Student: A lone tryptophan lies among the strands of this site, next to a leucine and close to a helix. The target is a glyoxalase/fosfomycin resistance/dioxygenase domain-containing protein from Holdemania, and the design is an 87-residue minibinder.

Target sequence: MQSMVVFYQCRSLAATDAFYIQQLGLKLWHIQNGCHIYDSGYGYLGFVETDHFELPAYSCISFNCENCAEVDRLYETFKGTEGVRAPQRHPQFAVYSFFIQDPDGYTVEFQKILEEGEQ

Starting binder: GTIFVDLTDVVKDPKKLTEEQKEKIAELVKKELLKDIKDVELVEAIFANIPIYGKEKNYLSLVYKTNGEELLVAIVDLDNLKEVSVN

Here is the predicted structure of the unmutated complex.
């Protein structure tokens, strides 16, 4: 095995491209009929366009940030979007993060996993 | 980055594009990209009318392939007919 792709469904590849390429800066790595695969740097995200889209009960696409300052900087680019709240430390986990929605309603997180002494 | 491509004479209705309109847009965007990039071939042109962050948007995603098999993407905001995002 050389690498891994996680596949999701989407309503429109053009909207998915606008989010993951234009807004998040991922590279389009591979295309097939009705399918786009993005390179995230440490793995691949694939999206398959469908006329029968159903959002899963739970999903979280989480991007690891180098530090909390990067989480804050990313928040500033999405600040003011409906439903987007400021980053915070979560009660169950040693992480500092915030969440957004992709065009289809998938949860996307930007997080810094905190080490002892960073809390 | 961003390039400027005036599409007002090509796009009559941002919610509807003919295949001829998609091809024309792709050629105009290609001409602006070729200033710094050798020959590319259009391999996909995908239209969307879908909410992004709660706002309805009309997009055209244009995927070009280089001779070296690299994929280049231009995202056309059909509600703003003069600016094109390129990656």
């Amino acid at each position: 095995m050389q690498s891994m792709v996680v596949f999701y469904q989407c309503r429109s590849l053009a909207a998915t491209d606008a989010f993951y390429i234009q807004q998040l800066g991922l590279k389009l790595w591979h295309i097939q009929n009705g399918c786009h695969i993005y390179d995230s740097g440490y793995g691949y995200l694939g999206f398959v366009e469908t006329d029968h889209f159903e959002l899963p009960a739970y999903s979280c696409i989480s991007f690891n940030c180098e530090n909390c300052a990067e989480v804050d900087r990313l928040y500033e680019t999405f600040k003011g979007t409906e439903g987007v709240r400021a980053p915070q430390r979560h009660p169950q986990f040693a992480v500092y993060s915030f969440f957004i929605q992709d065009p289809d309603g998938y949860t996307v997180e930007f997080q810094k996993i905190l080490e002892e002494g960073e809390q | 980055g961003t390039i400027f491509v005036d599409l007002t004479d090509v796009v009559k209705d941002p919610k509807k594009l003919t295949e001829e309109q998609k091809e024309k847009i792709a050629e105009l965007v290609k001409k602006e990209l070729l200033k710094d990039i050798k020959d590319v071939e259009l391999v996909e042109a995908i239209f969307a009318n879908i909410p992004i962050y709660g706002k309805e948007k009309n997009y055209l995603s244009l995927v070009y392939k280089t001779n070296g098999e690299e994929l280049l993407v231009a995202i056309v905001d059909l509600d703003n007919l003069k600016e094109v995002s390129v990656n």

How do they meet?

Tutor: The binder lays its strands across the target's helix, from Leu13 to Gln22, and reaches target Leu28, His30 and His36 beside it. Nothing here is measured: structures and effects on binding are all computed.

Student: What does changing binder proline 51 to glutamate do? The proline only grazes target Pro103.

Tutor: Computed binding goes down, so the start remains the incumbent, the best design so far. Glu51 finds no steady partner, and binder Ile52 loses target Pro103, which may outweigh a new contact between binder Val63 and target Ile31.

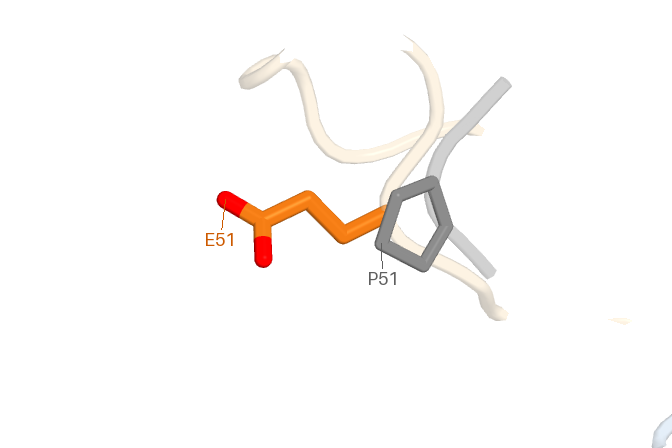
Binder proline 51 to glutamate, with the old side chain gray and the new one orange; target residues, blue in close-ups, are too distant to appear. In every panel, a dashed line is a polar contact in that particular model; the text counts only contacts that most of the models share.

Student: How about isoleucine 52 to leucine with valine 73 to isoleucine? Ile52 rests on target Ala15 and Pro103, and Val73 on target Ile21 and Leu28.

Tutor: The pair is predicted to be neutral and is not kept. Leu52 gives up Ala15, while Ile73 adds target Asp17, against which binder Ser61 stops packing. Gains and losses may cancel.

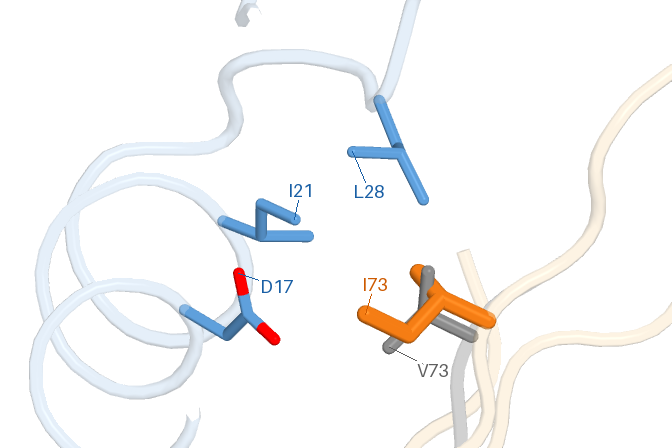
Binder valine 73 to isoleucine, with target Asp17, Ile21 and Leu28.

Student: And lysine 22 to isoleucine with phenylalanine 47 to tyrosine? Lys22, in a binder helix, has no steady target contact, and Phe47 just brushes target Ser12 and Ala14.

Tutor: This variant is predicted to improve binding and becomes the incumbent. Neither new residue touches the target steadily. Binder Val63 gains target Ile31 and binder Ile52 loses target Pro103, but that also happens in the first variant, so the contacts don't explain the gain.

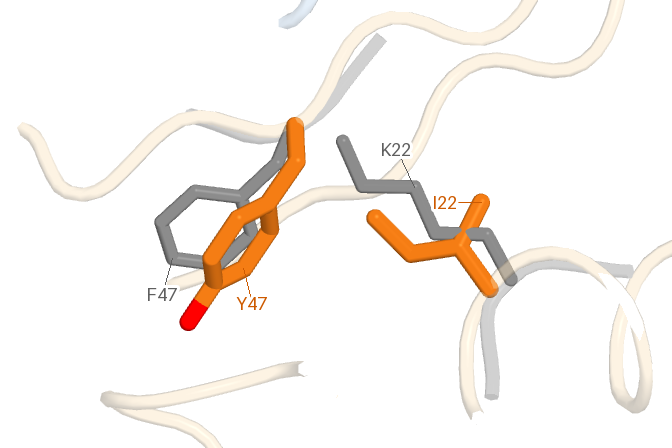
Binder phenylalanine 47 to tyrosine and lysine 22 to isoleucine, with no target residue near enough to draw.

Student: Binder Ile46 lies against target Leu13 and Ala14. What comes of isoleucine 46 to threonine?

Tutor: Computed binding stays about level, and the incumbent stands. Threonine keeps both contacts, while binder Ile50, Ile52 and Tyr53 pick up target Ser12, Pro103 and Gln101, respectively. A large hydrophobic side chain seems unnecessary here.

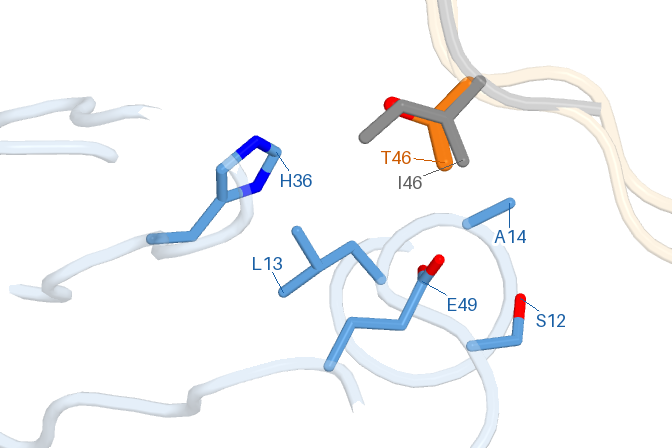
Binder isoleucine 46 to threonine, near target Ser12, Leu13 and Ala14.

Student: What about valine 73 to lysine, where the binder's fourth strand meets target Ile21 and Leu28?

Tutor: It is predicted to weaken binding greatly. No reliable pose emerges, so there are no contacts to read. Plausibly a long, charged side chain cannot settle against those two hydrophobic residues.

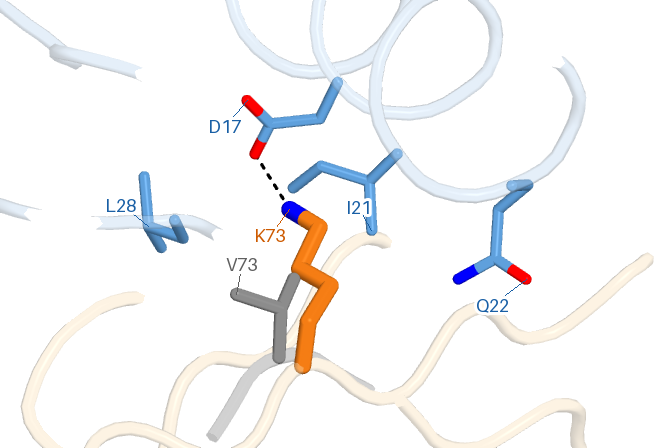
Binder valine 73 to lysine, with target Asp17, Ile21, Gln22 and Leu28.

Student: Binder Glu44 leans on target His36 and hydrogen-bonds to it. How does glutamate 44 to asparagine fare?

Tutor: The substitution is computed to be unfavorable. Asn44 hardly reaches His36, and the hydrogen bond is gone. Asparagine is both shorter and uncharged, and either difference could matter.

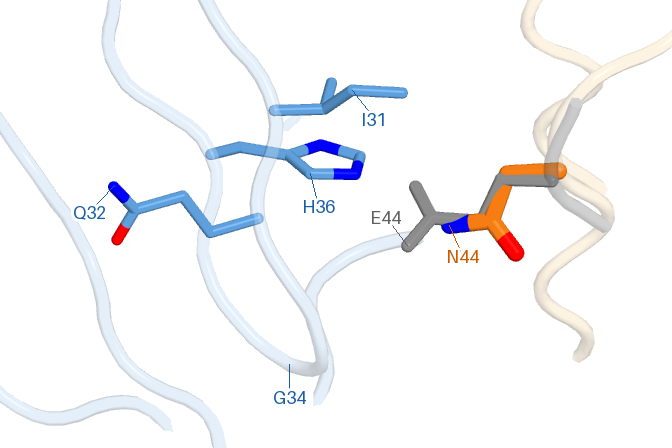
Binder glutamate 44 to asparagine, with target Ile31, Gln32 and His36.

Student: Suppose glutamate 44 to lysine, opposite that same histidine, comes with isoleucine 75 to valine. Ile75 touches target Asp17, Ala18, Ile21 and Gln22.

Tutor: Together they are predicted to impair binding. Lys44 still hydrogen-bonds to His36, and the smaller Val75 loses Ile21. The cost could come from the reversed charge, the thinner packing on the helix, or both.

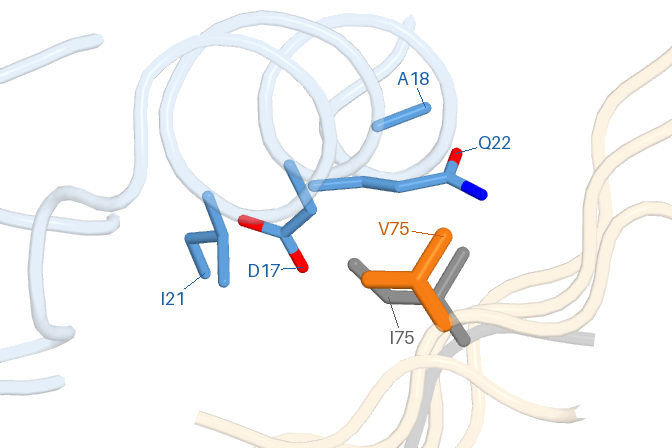
Binder isoleucine 75 to valine, with target Asp17, Ala18, Ile21 and Gln22.

Student: And glutamate 44 to aspartate, as the partner for target His36?

Tutor: Computed binding goes down. Asp44 keeps the charge but only skims the histidine, with no hydrogen bond. Being one methylene shorter apparently matters, so charge alone seems insufficient.

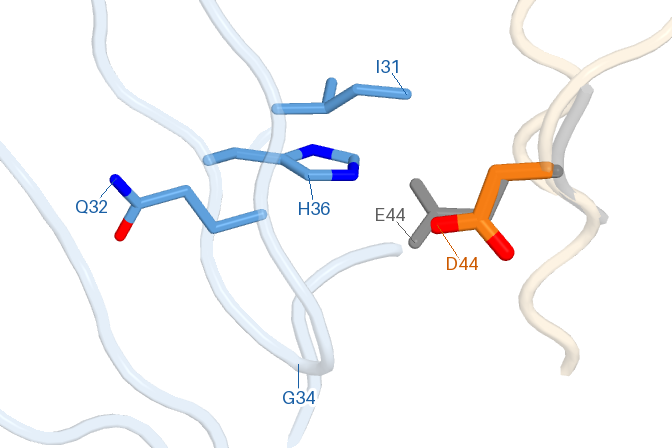
Binder glutamate 44 to aspartate, with target Ile31, Gln32 and His36.

Student: Binder Leu71 sits on target Leu28 and His30. What does leucine 71 to phenylalanine do?

Tutor: It is predicted to be neutral, so leucine stays. The ring keeps Leu28 and trades His30 for target Ile31 and the tryptophan, Trp29. This patch appears to accept either hydrophobic shape without rewarding extra bulk.

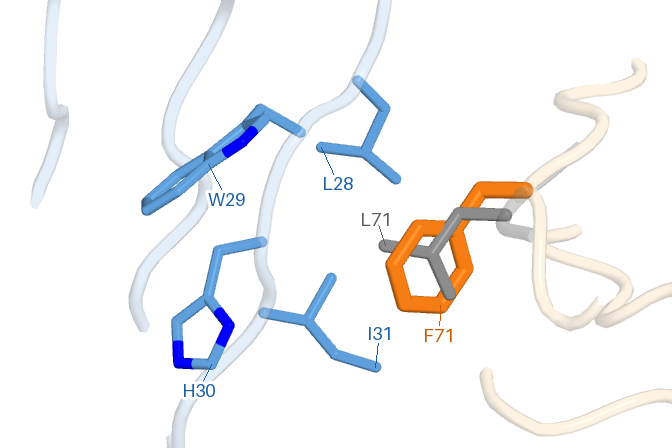
Binder leucine 71 to phenylalanine, with target Leu28, Trp29, His30 and Ile31.

Student: What of isoleucine 50 to proline with serine 85 to threonine? Ile50 contacts target Ala15, and Ser85 target Gln22.

Tutor: The variant is predicted to be deleterious. Thr85 adds a hydrogen bond to Gln22, but Pro50 has no lasting target contact. Proline lacks a backbone NH and may distort the strand, though neither substitution is seen alone.

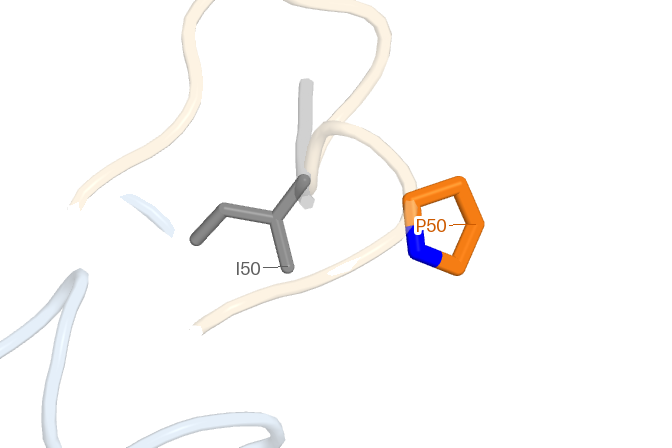
Binder isoleucine 50 to proline, with the old binder laid onto the new pose and no target residue close enough to draw.

Student: How about isoleucine 46 to arginine with serine 61 to asparagine? Ile46 meets target Leu13 and Ala14, while Ser61 touches target Ala14 and hydrogen-bonds to target Asp17.

Tutor: They are predicted to weaken binding. Arg46 leaves Ala14 and forms a salt bridge with target Glu49, and Asn61 bonds to both Asp17 and the Ala14 backbone. However, binder Val63 loses target Ile31, and binder Ile75 loses Asp17. The larger side chains may win polar contacts at the expense of close fit nearby.

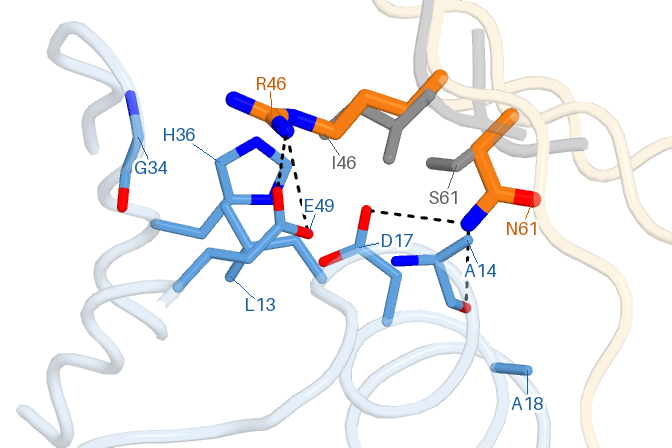
Binder isoleucine 46 to arginine and serine 61 to asparagine, with target Leu13, Ala14, Asp17 and Glu49.

Student: Take glutamate 44 to leucine with serine 85 to leucine. What happens when these partners of target His36 and Gln22 change?

Tutor: Computed binding drops sharply, and the complex has no trustworthy arrangement. Leucine side chains cannot hydrogen-bond, so they probably suit these polar neighbors poorly, but the share of each is unknown.

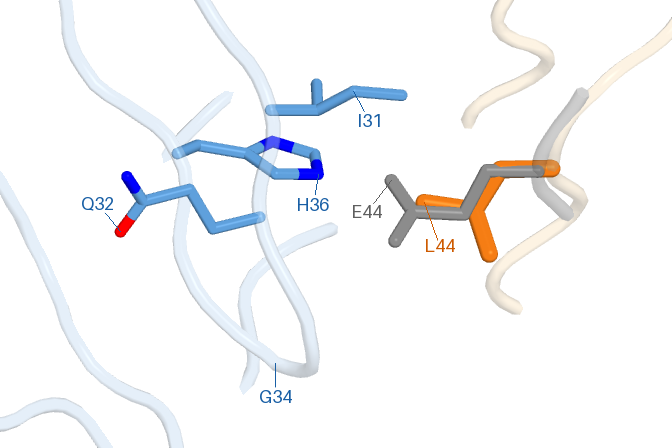
Binder glutamate 44 to leucine, with target Ile31, Gln32 and His36.

Student: And glutamate 44 to aspartate with leucine 71 to glutamate? The originals touch target His36, and target Leu28 and His30, respectively.

Tutor: This is computed to be strongly unfavorable, and the binder's placement is uncertain. Aspartate alone costs less, which suggests that a charge beside hydrophobic Leu28 adds to the damage.

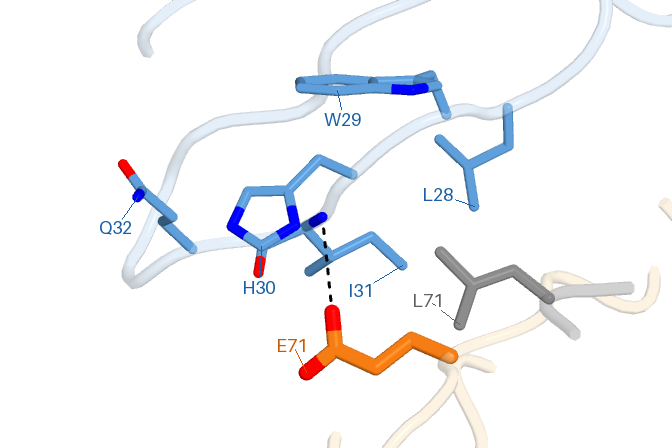
Binder leucine 71 to glutamate, with target Leu28, Trp29, His30 and Ile31.

Student: What about isoleucine 46 to glutamate with valine 63 to threonine? Ile46 covers target Leu13 and Ala14, and Val63 target Leu28 and Ile31.

Tutor: Predicted binding is essentially unchanged, and neither is carried forward. Glu46 retains both contacts despite the like charge of target Glu49 nearby. Thr63 loses Ile31 but holds Leu28, perhaps because threonine is shaped much like valine.

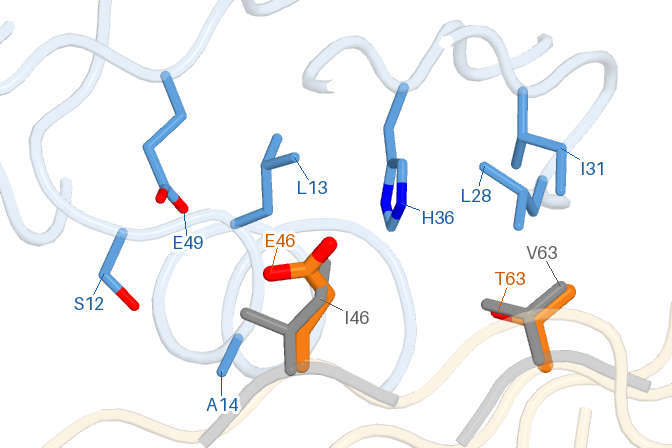
Binder isoleucine 46 to glutamate and valine 63 to threonine, with target Leu13, Ala14, Leu28, Ile31 and Glu49.

Student: How does valine 73 to leucine do, against target Ile21 and Leu28?

Tutor: It is predicted to impair binding severely. Leu73 keeps both neighbors and adds target Asp17, against which binder Ser61 no longer packs. The neutral variant with isoleucine shows those same changes, so they don't explain the difference. Perhaps the spot needs branching at the beta carbon, which valine and isoleucine have and leucine and lysine lack.

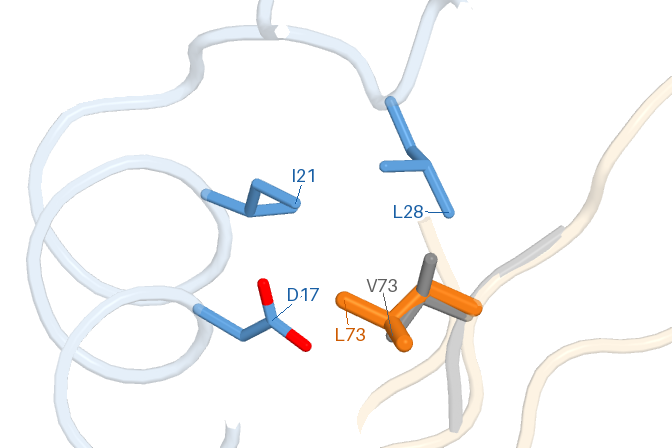
Binder valine 73 to leucine, with target Asp17, Ile21 and Leu28.

Student: And isoleucine 46 to serine with asparagine 87 to glutamine? Ile46 lies on target Leu13 and Ala14, and Asn87 on target Ile21.

Tutor: The combination is predicted to be neutral, leaving the incumbent in place. Ser46 keeps only Ala14, which binder Tyr59 now also touches, and Gln87 stays on Ile21. Both positions seem tolerant of these changes.

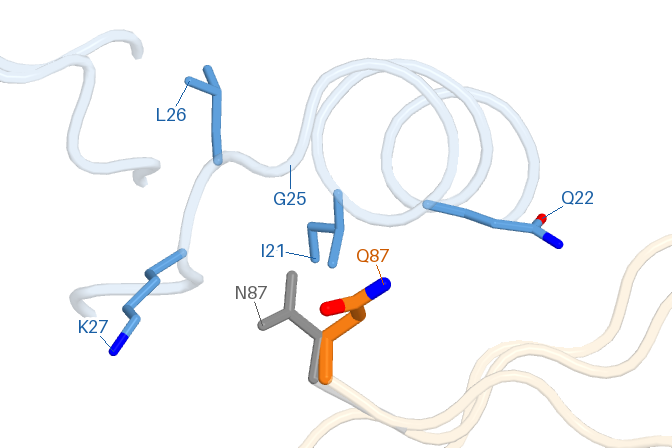
Binder asparagine 87 to glutamine, with target Ile21, Gln22 and Lys27.

Student: What does proline 51 to glutamate do in the present incumbent? The proline still just grazes target Pro103.

Tutor: Here computed binding goes up, giving a new incumbent. The backbone of Glu51 hydrogen-bonds to target Arg11. Binder Ile52, Tyr53 and Tyr59 gain target Pro103, Gln101 and Ala14, respectively, though Tyr53 leaves target Thr81. Removing proline may let the strand settle closer. Yet the same substitution is computed to be unfavorable in the starting design, so its value seems to depend on binder Ile22, Tyr47 or both.

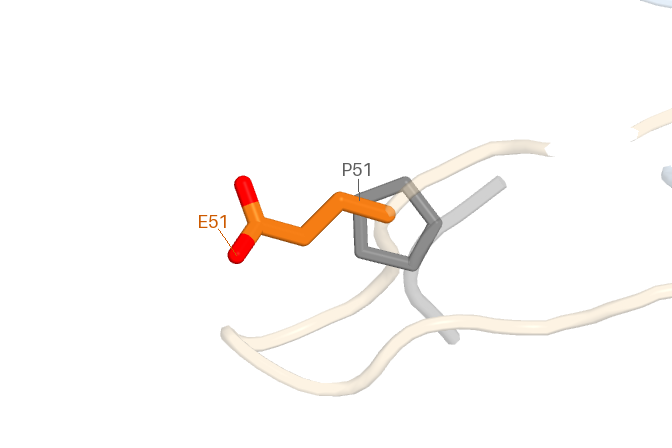
Binder proline 51 to glutamate, with no target residue within drawing range.

Student: How about valine 43 to isoleucine with serine 85 to arginine? Val43 scarcely reaches target Ile31, and Ser85 rests on target Gln22.

Tutor: The variant is predicted to be highly deleterious. Ile43 now packs against Ile31 and Arg85 stays on Gln22, while binder Tyr53 regains target Thr81 and binder Tyr59 loses target Ala14 and Ala15. Added bulk at either position may shift the sheet on the helix.

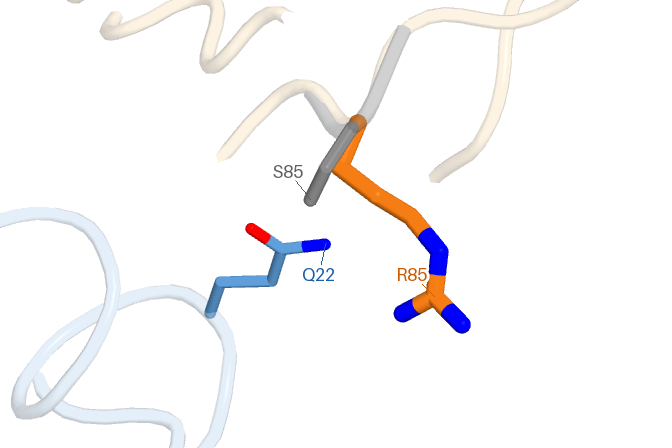
Binder serine 85 to arginine, with target Gln22.

Student: And threonine 8 to lysine with isoleucine 46 to threonine? Thr8, in a binder loop, has no steady target partner, and Ile46 touches target Leu13 and Ala14.

Tutor: The pair is predicted to strengthen binding and becomes the incumbent. Lys8 makes no steady target contact and Thr46 only brushes its two neighbors, so the contacts offer no explanation. Thr46 alone is predicted to be neutral in an earlier background, but that doesn't isolate the role of Lys8 here.

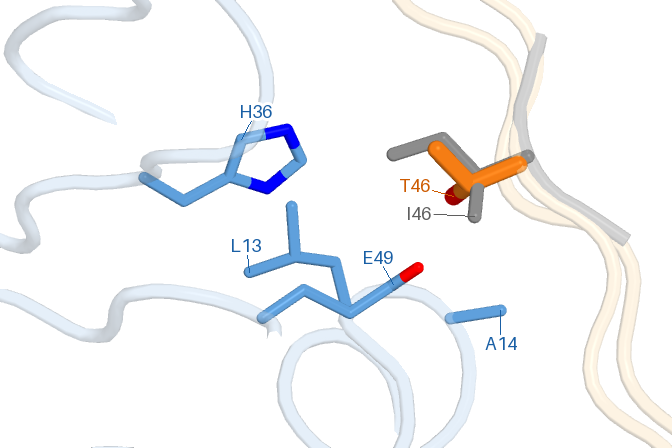
Binder isoleucine 46 to threonine, with target Leu13, Ala14, His36 and Glu49.

Student: Which design comes out best overall?

Tutor: That incumbent does, with a confidently modelled interface and computed binding far above the start. It carries threonine 8 to lysine, lysine 22 to isoleucine, isoleucine 46 to threonine, phenylalanine 47 to tyrosine and proline 51 to glutamate.

Final binder: GTIFVDLKDVVKDPKKLTEEQIEKIAELVKKELLKDIKDVELVEATYANIEIYGKEKNYLSLVYKTNGEELLVAIVDLDNLKEVSVN

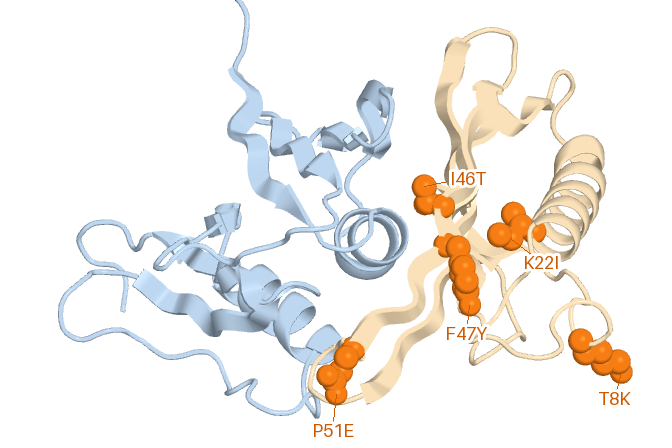
The whole final complex, with the target pale blue, the binder pale orange and side chains that differ from the start as orange spheres.

Student: So what does this target want from a binder?

Tutor: The predictions favor a sheet with a closely fitted hydrophobic center. Binder Val63, Leu71, Val73 and Ile75 together cover target Ile21 and Leu28. Position 73 appears to need a beta-branched hydrophobic side chain, whereas 71 also accepts phenylalanine and 63 seems to tolerate threonine.

Around that center, they favor glutamate at binder position 44 to reach target His36, and serines at 61 and 85 against target Asp17 and Gln22, although the evidence for the serines comes only from paired substitutions. Binder Ile50, Ile52, Tyr53 and Tyr59 extend the interface over the target's helix and the region around its Pro103. With binder Ile22 and Tyr47 present, glutamate is preferred to proline at 51, where the backbone bonds to target Arg11. Binder position 46 is fairly permissive.

The predictions argue against lysine or leucine at 73 and a shorter side chain at 44, and less directly against a charge at 71, proline at 50 and bulk at 85. They favor preserving the central fit over simply adding contacts.